# Nanobody variants against OmpK

The target was OmpK, an outer membrane protein from Gammaproteobacteria. The modelled site covered several strands and adjoining loops, with a mix of aromatic, polar and charged side chains.

Target sequence: QKVGLGSDINVPWFGKVGLNLYGTYDSNKKDWNGFQISTNWFKPFYFFENGSFISYQGYIDYQFGMEDEYSQASNGGAMFNGIYWHSDRFAVGYGLKGYKDIYGIKDTNSFKSTGFGHYLAVTYKF

Starting nanobody (VHH, 122 residues): QLQLVESGGGLVQPGGSLRLSCEASGFGYFLWKSGWYRQAPGKQRELVAFIYYGGTGNYADSVKGRFTISRDNAKNTVYLQMNSLRPEDTAIYYCATEVVDMRRPGRIDDYWGKGTPVTVSS

Co-folded model of the target and the binder:
Amino acid sequence: QKVGLGSDINVPWFGKVGLNLYGTYDSNKKDWNGFQISTNWFKPFYFFENGSFISYQGYIDYQFGMEDEYSQASNGGAMFNGIYWHSDRFAVGYGLKGYKDIYGIKDTNSFKSTGFGHYLAVTYKF
Amino acid sequence: QLQLVESGGGLVQPGGSLRLSCEASGFGYFLWKSGWYRQAPGKQRELVAFIYYGGTGNYADSVKGRFTISRDNAKNTVYLQMNSLRPEDTAIYYCATEVVDMRRPGRIDDYWGKGTPVTVSS
């Protein structure tokens, strides 16, 4: 079970910036199994006349305190940066994501916990 | 989770004014399109007004010139100033906001308030 705290602010010369803390509770052990500090941002930098816009957004996650049997590292993290066009019904964008020892897990044959990826997203709202 | 809470509704005489507020609470969302809808008893919900993050107000024909939508982005609040109210404006007024999820790039979600009743009667 994941429980979170956070705060966001609107920064007039930039956009929205957030800081969040999450914890994962292991109901079987009745104890916490990991925490995450996240910083995220959303900067709309170009507005079209019809209300659609282009944005820069991203996040940085830092994870620590993982104690289950699969957690061979004491910390891990991820980051994302992307550029998106948003309209009333859909969004299209491209981003880059990097991560290292995600969830405190080292690479295995069946799970890559460290890596880098290119993300093309197309989202439609029905 | 994002929650929207409307306020400012009530009973008012024809010709009077009310100011509705819709405050958003929660984190991780960018509020890009916000608006007001209303539903009178026995009728379908209809759009009243909406406004984009950096835009100007857009209005249904039935309220143009009488209602003004605005937003205060620092407070995550959207307002509907209702002037020259008529009995036909009697309805439950709902705030709705389309948001971008800052953790799921490209995702667009809708959130709705529970509504605030407005009655225009002598």
């Amino acid at each position: 079970q994941k429980v979170g705290l956070g705060s966001d602010i609107n920064v007039p010369w930039f956009g929205k910036v957030g800081l969040n803390l999450y914890g994962t509770y292991d109901s079987n052990k009745k104890d916490w199994n990991g925490f995450q500090i996240s910083t995220n941002w959303f900067k709309p930098f170009y507005f079209f006349e019809n209300g659609s816009f282009i944005s820069y957004q991203g996040y940085i996650d830092y994870q620590f305190g993982m104690e289950d049997e699969y957690s061979q590292a004491s910390n891990g993290g991820a980051m994302f940066n992307g550029i998106y066009w948003h309209s009333d019904r859909f969004a299209v964008g491209y981003g880059l994501k990097g991560y290292k020892d995600i969830y405190g897990i080292k690479d295995t044959n069946s799970f890559k916990s460290t890596g880098f990826g290119h993300y093309l997203a197309v989202t439609y709202k029905f | 989770q994002l929650q929207l809470v409307e306020s400012g509704g009530g009973l008012v005489q024809p010709g009077g004014s009310l100011r509705l507020s819709c405050e958003a609470s929660g984190f991780g969302y960018f509020l890009w399109k916000s608006g007001w809808y209303r539903q009178a008893p026995g009728k379908q919900r209809e759009l009243v007004a909406f406004i984009y993050y950096g835009g100007t107000g857009n209005y249904a024909d039935s309220v143009k010139g009488r209602f003004t939508i605005s937003r205060d982005n620092a407070k995550n609040t959207v307002y509907l100033q209702m002037n020259s109210l008529r009995p036909e404006d009697t309805a439950i007024y709902y705030c709705a906001t389309e948001v971008v999820d800052m953790r799921r790039p490209g995702r667009i979600d809708d959130y709705w308030g529970k509504g605030t009743p407005v009655t225009v009667s002598s």

None of these binders was made or tested, so all structures and binding effects are predictions. Numbering is sequential along each chain and follows no antibody scheme. Each design was built from and compared with the best so far, called the reference, which was initially the starting nanobody.

## Gly106 to His

Versus the reference, the Gly106 to His variant was predicted to be about as good a binder. This CDR3 residue hydrogen-bonded to target Thr123 through its backbone, which histidine could also do. The edit was not kept.

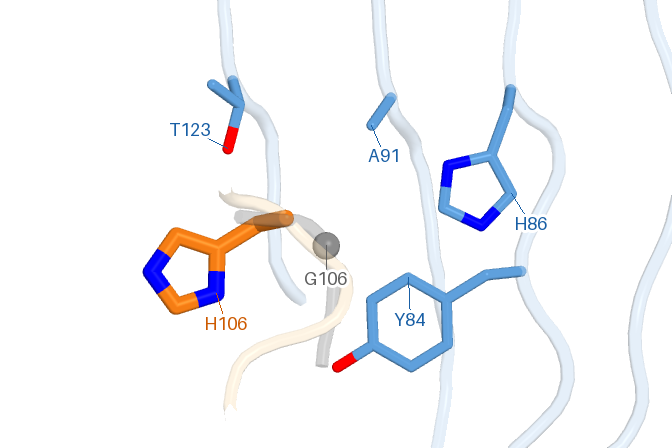
Gly106 to His, with the old residue gray, the new one orange, and target Tyr84, His86, Ala91 and Thr123 blue. Each close-up shows one of several predicted models, with close polar atoms joined by dashes; the text counts only contacts that most of the models share.

## Trp32 to Phe

Following Trp32 to Phe in CDR1, the nanobody was expected to bind about as tightly as the reference. Tryptophan lay against target Phe53, Ser87 and Asp88, while phenylalanine retained only Phe53, suggesting that the aromatic contact mattered most. The reference stayed the same.

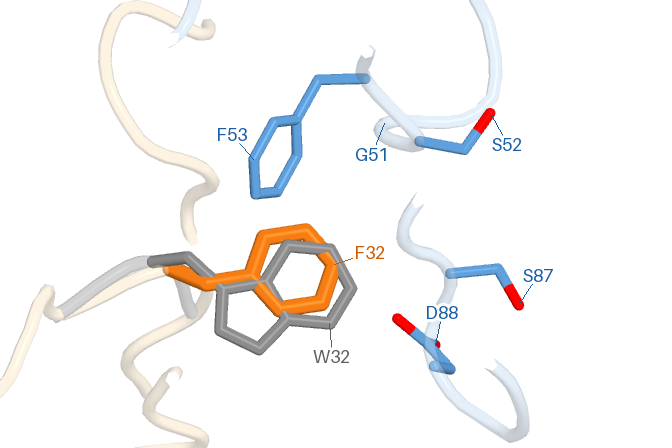
Trp32 to Phe beside target Phe53, Ser87 and Asp88.

## Gly28 to Val

The Gly28 to Val variant lost predicted affinity and was set aside. This CDR1 glycine had made a backbone hydrogen bond to target Asp8, whereas valine found no lasting contact. Framework Asn73 also lost its bond to target Asn10. The loop may have needed glycine's small size or flexibility to approach the strand.

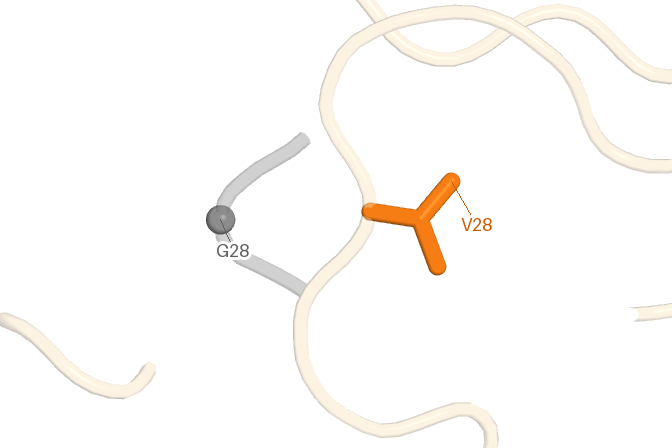
Gly28 to Val, with the old binder laid onto the new pose.

## Tyr29 to Arg

In the Tyr29 to Arg variant, the binder's modelled hold on the target was weaker, so tyrosine stayed. Both residues made the same backbone hydrogen bond from CDR1 to target Lys16, and the contacts did not explain the loss.

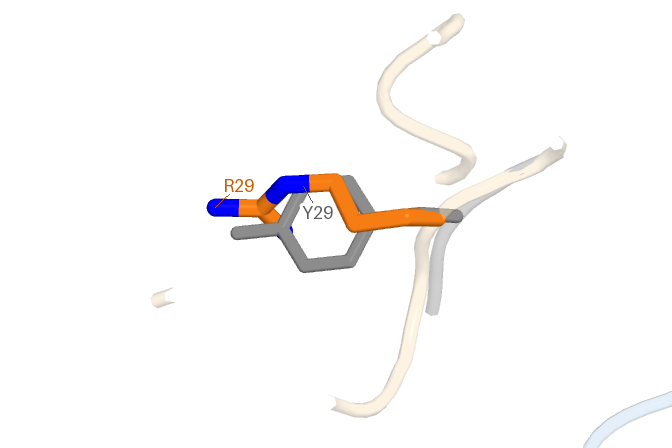
Tyr29 to Arg, with no target residue near enough to draw.

## Phe30 to Ser and Tyr52 to Ser

Given Phe30 to Ser and Tyr52 to Ser, predicted binding dropped sharply, and neither edit was kept. Phe30 in CDR1 had rested on target Phe42 and Pro44, and Tyr52 in CDR2 on target Gly51. The variant could not be placed reliably on OmpK. Small polar serines probably could not replace the rings' packing, though the cost of each edit was not separated.

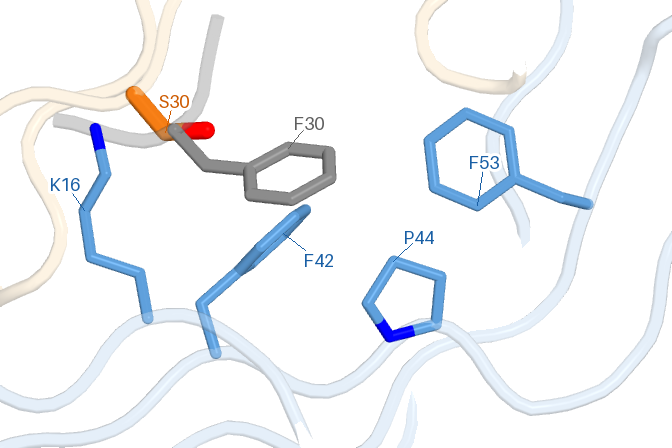
Phe30 to Ser among target Lys16, Phe42, Pro44 and Phe53.

## Lys33 to Glu

Compared with the reference, the Lys33 to Glu variant was predicted to be the weaker binder and was dropped. The CDR1 lysine had formed a salt bridge with target Asp88. Reversing the charge plausibly turned attraction into repulsion, although the variant's pose was too uncertain to show this.

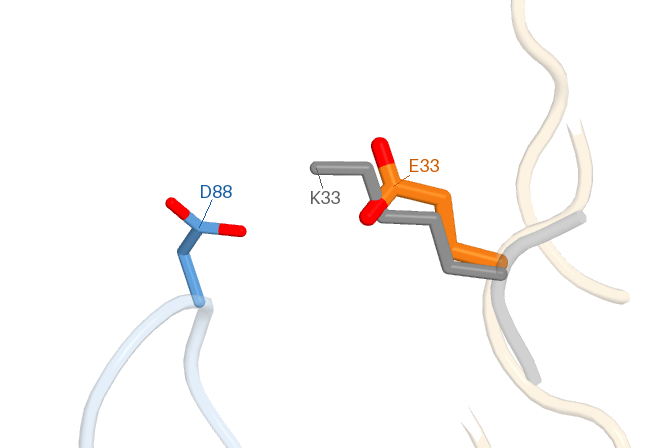
Lys33 to Glu beside target Asp88.

## Trp32 to Pro

After Trp32 to Pro, the nanobody was expected to bind less tightly, and the reference stood. Proline still touched target Phe53 but not Ser87 or Asp88. Phenylalanine had given up the same contacts harmlessly, so the likelier causes were the missing aromatic ring or proline's constraint on the CDR1 backbone.

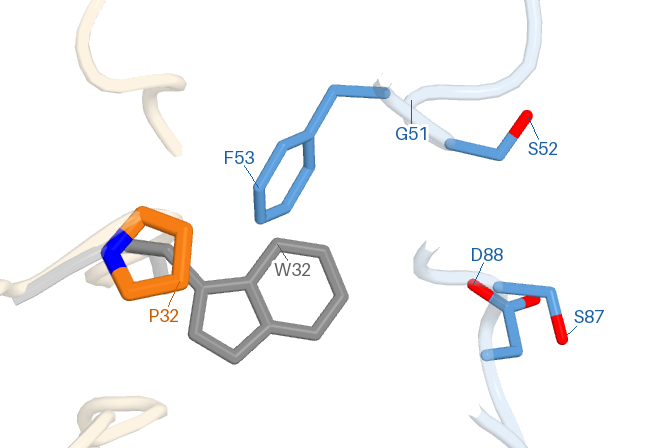
Trp32 to Pro near target Phe53, Ser87 and Asp88.

## Tyr53 to Met

The Tyr53 to Met variant roughly kept its predicted affinity. The binder's CDR2 tyrosine only grazed target Pro44 and Phe47, and methionine only grazed Phe47, so little packing seemed to be at stake. Tyrosine was retained.

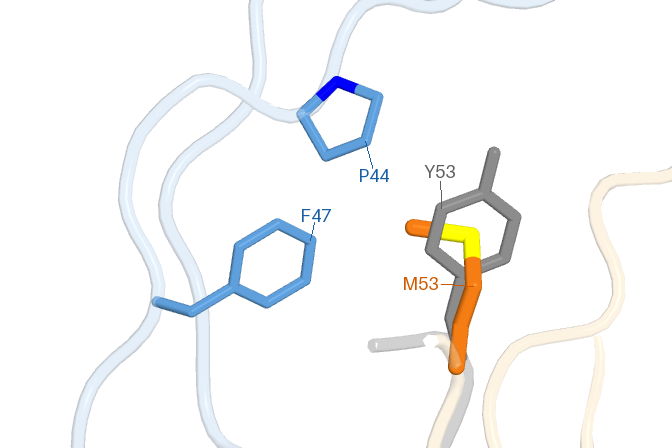
Tyr53 to Met near target Pro44 and Phe47.

## Trp32 to Phe and Gly54 to Lys

With Trp32 to Phe and Gly54 to Lys, the binder's modelled hold was stronger, and this design became the reference. Phe32 sat against target Phe53 and Ser87. In CDR2, where glycine had made no stable contact, Lys54 reached target Phe47. Since Phe32 alone had been neutral, the gain probably depended on the lysine, whose long aliphatic stem can lie along an aromatic ring.

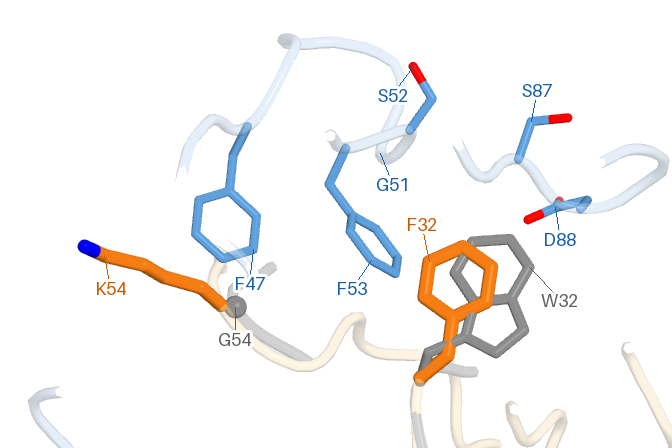
Trp32 to Phe and Gly54 to Lys, with target Phe47, Phe53, Ser87 and Asp88.

## Lys54 to Gly and Glu98 to Arg

Given Lys54 to Gly and Glu98 to Arg, computed binding stayed about level, and the reference was unchanged. Glycine gave up the contact with target Phe47. In CDR3, Glu98 had formed a salt bridge with target Lys125 but sat near the like-charged target Asp88. Arginine hydrogen-bonded to that aspartate's backbone, yet met a like charge of its own in target Arg89. The two edits may have offset each other.

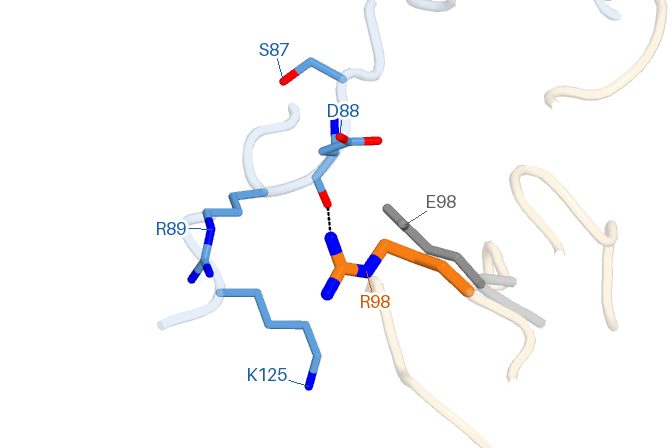
Glu98 to Arg among target Ser87, Asp88, Arg89 and Lys125.

## Phe32 to Leu and Ile108 to His

The variant combining Phe32 to Leu and Ile108 to His was predicted to be a weaker binder than the reference and was not kept. Leu32 retained target Phe53 and exchanged Ser87 for Phe42. In CDR3, Ile108 had nestled against target Phe90, Ala91 and Lys125, whereas histidine hydrogen-bonded to target His86 instead. The salt bridge from Lys33 to target Asp88 also disappeared. Losing that bridge or the hydrophobic packing could have mattered, but neither edit was tried alone.

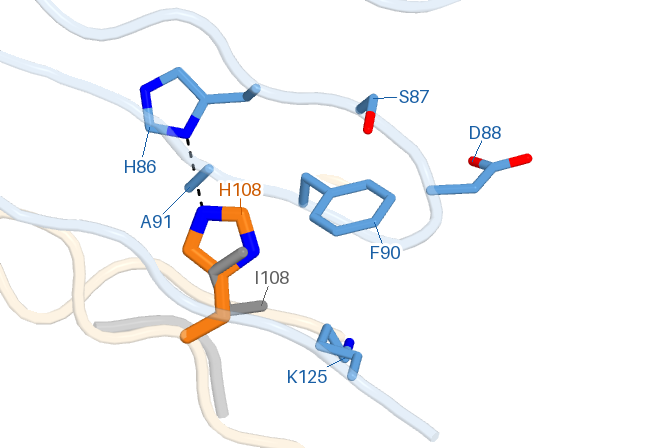
Ile108 to His near target His86, Phe90, Ala91 and Lys125.

## Phe32 to Trp and Glu98 to Arg

Following Phe32 to Trp and Glu98 to Arg, the nanobody was expected to bind about as tightly as the reference. Tryptophan covered more surface and hydrogen-bonded to the backbone of target Gly51, while Arg98 formed a salt bridge with target Asp88. Losses elsewhere, including the bond from Tyr29 to target Lys16, may have balanced these gains. Neither edit was carried forward.

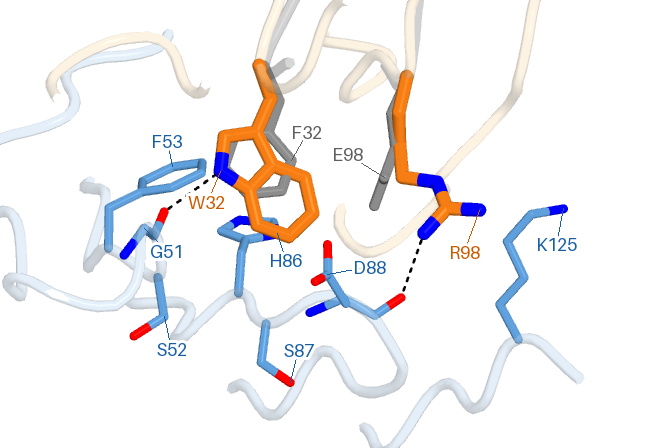
Phe32 to Trp and Glu98 to Arg, with target Gly51, Phe53, His86 and Asp88.

## Glu98 to Tyr

The Glu98 to Tyr variant gained predicted affinity and became the reference. Tyrosine still lay against target Asp88, without the charge conflict or the salt bridge to target Lys125. Arginine had also removed the acid, with no net gain in either paired design. A neutral ring may have suited this mixed-charge patch better than either charge.

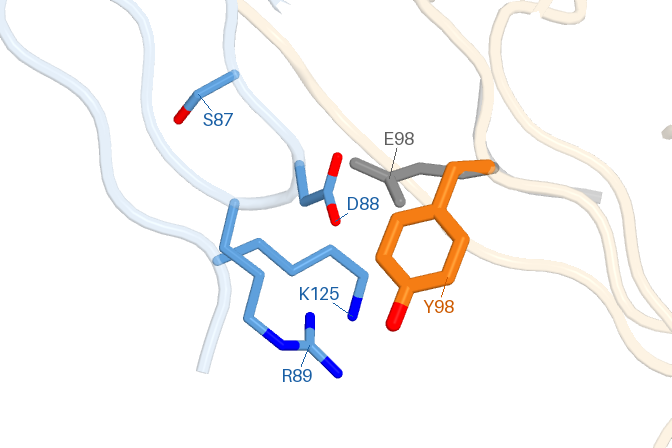
Glu98 to Tyr among target Ser87, Asp88, Arg89 and Lys125.

## Gly106 to Val

In the Gly106 to Val variant, the modelled hold was weaker, so glycine stayed. Valine kept the backbone bond to target Thr123 and added packing against target Tyr84, Ala121 and Thr123. Binder Pro105 lost target Phe80, but that had also happened with the tolerated histidine. Valine's branching next to the backbone may have strained the loop.

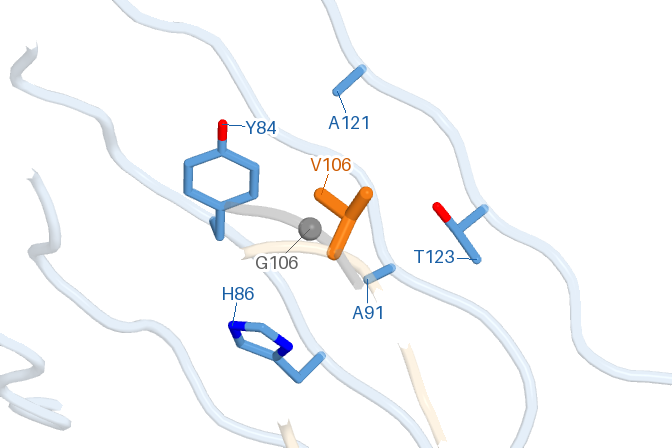
Gly106 to Val near target Tyr84, Ala121 and Thr123.

## Lys33 to Val

Given Lys33 to Val, predicted binding fell steeply, and the edit was discarded. Lysine had both leaned on target Asp88 and paired with its charge, while the short, neutral valine scarcely reached it. Both replacements of Lys33 pointed to an important salt bridge, though the contacts did not explain why valine's loss was larger than glutamate's.

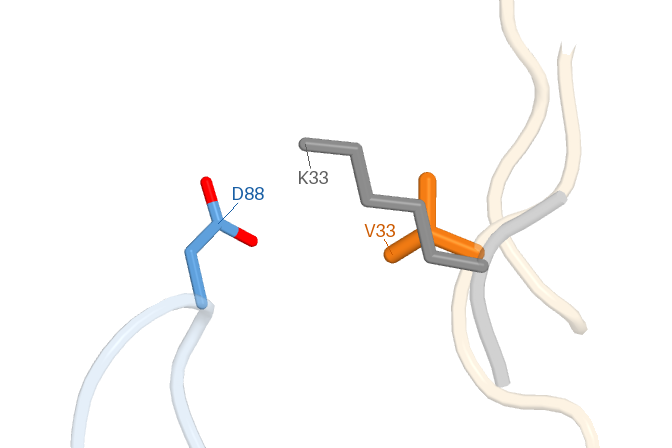
Lys33 to Val beside target Asp88.

## Pro105 to Gly and Gly106 to Ser

Versus the reference, the variant with Pro105 to Gly and Gly106 to Ser was predicted to be a comparable binder. The CDR3 proline had contacted target Gln57, Tyr59, Phe80 and Tyr84, whereas glycine only skimmed the surface. New packing by Ser106 on target Thr123 and by Arg103 on target Tyr59 may have compensated. The pair was not adopted.

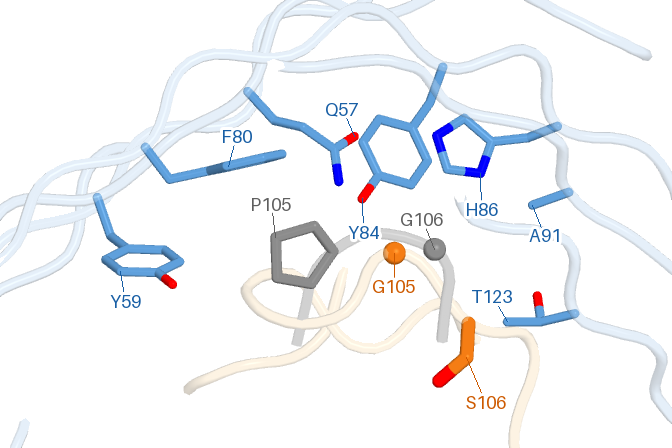
Pro105 to Gly and Gly106 to Ser, with target Gln57, Tyr59, Phe80, Tyr84 and Thr123.

## Met102 to Thr

After Met102 to Thr in CDR3, the nanobody was expected to bind more tightly, and it became the reference. Methionine had touched target Lys16, Asn40, Trp41 and Phe42, of which threonine kept Lys16 and Phe42. Meanwhile, binder Phe30 gained target Phe47, and binder Val100 gained target Phe53. The shorter side chain may have let both loops settle onto the aromatic patch, despite a lost salt bridge from Asp110 to target Lys125.

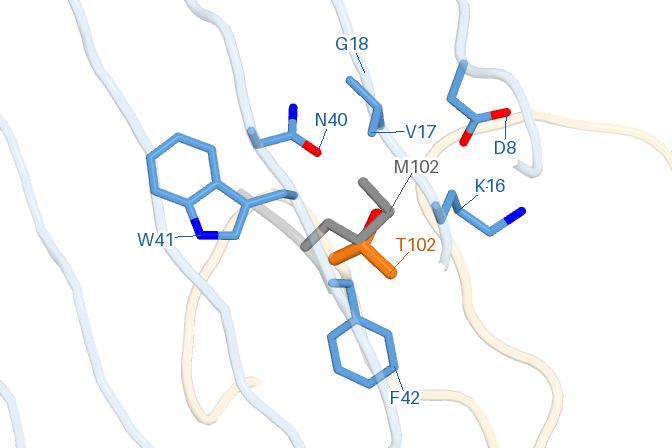
Met102 to Thr near target Lys16, Asn40, Trp41 and Phe42.

## Gly57 to Pro

The Gly57 to Pro variant kept about the same predicted affinity. Neither residue at this CDR2 position engaged the target consistently, and the return of the bridge from Asp110 to target Lys125 brought no evident benefit. The reference was retained.

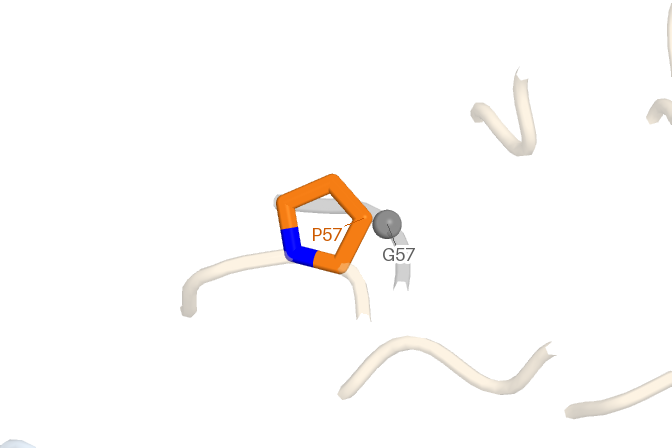
Gly57 to Pro, with no target residue near enough to draw.

## The final design

The best design carried Trp32 to Phe, Gly54 to Lys, Glu98 to Tyr and Met102 to Thr. It was predicted to bind far better than the starting nanobody, and its interface was modelled with confidence.

Final sequence: QLQLVESGGGLVQPGGSLRLSCEASGFGYFLFKSGWYRQAPGKQRELVAFIYYKGTGNYADSVKGRFTISRDNAKNTVYLQMNSLRPEDTAIYYCATYVVDTRRPGRIDDYWGKGTPVTVSS

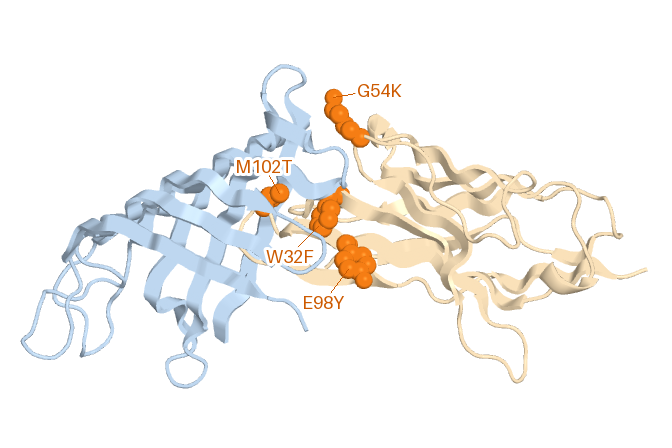
The final complex, with OmpK pale blue, the nanobody pale orange, and side chains that differ from the start as orange spheres.

## What OmpK wants from a binder

The predictions favored hydrophobic packing across target Phe42, Pro44, Phe47 and Phe53. The binder supplied it through Phe30, an aromatic ring at 32, Val100 and probably the stem of Lys54, with threonine preferred to methionine at 102. At target Asp88, they favored a positive Lys33 alongside Tyr52 and a neutral Tyr98, which in the final model hydrogen-bonded to target Asp88 and Arg89, respectively. They also supported keeping Gly28 and Tyr29 and, less directly, Ile108 against target Phe90 and Ala91.

The predictions argued against removing the positive charge at binder position 33, replacing both rings at 30 and 52 with serine, or placing valine at 28 or 106, arginine at 29 or proline at 32. Added contacts alone did not reliably improve predicted binding.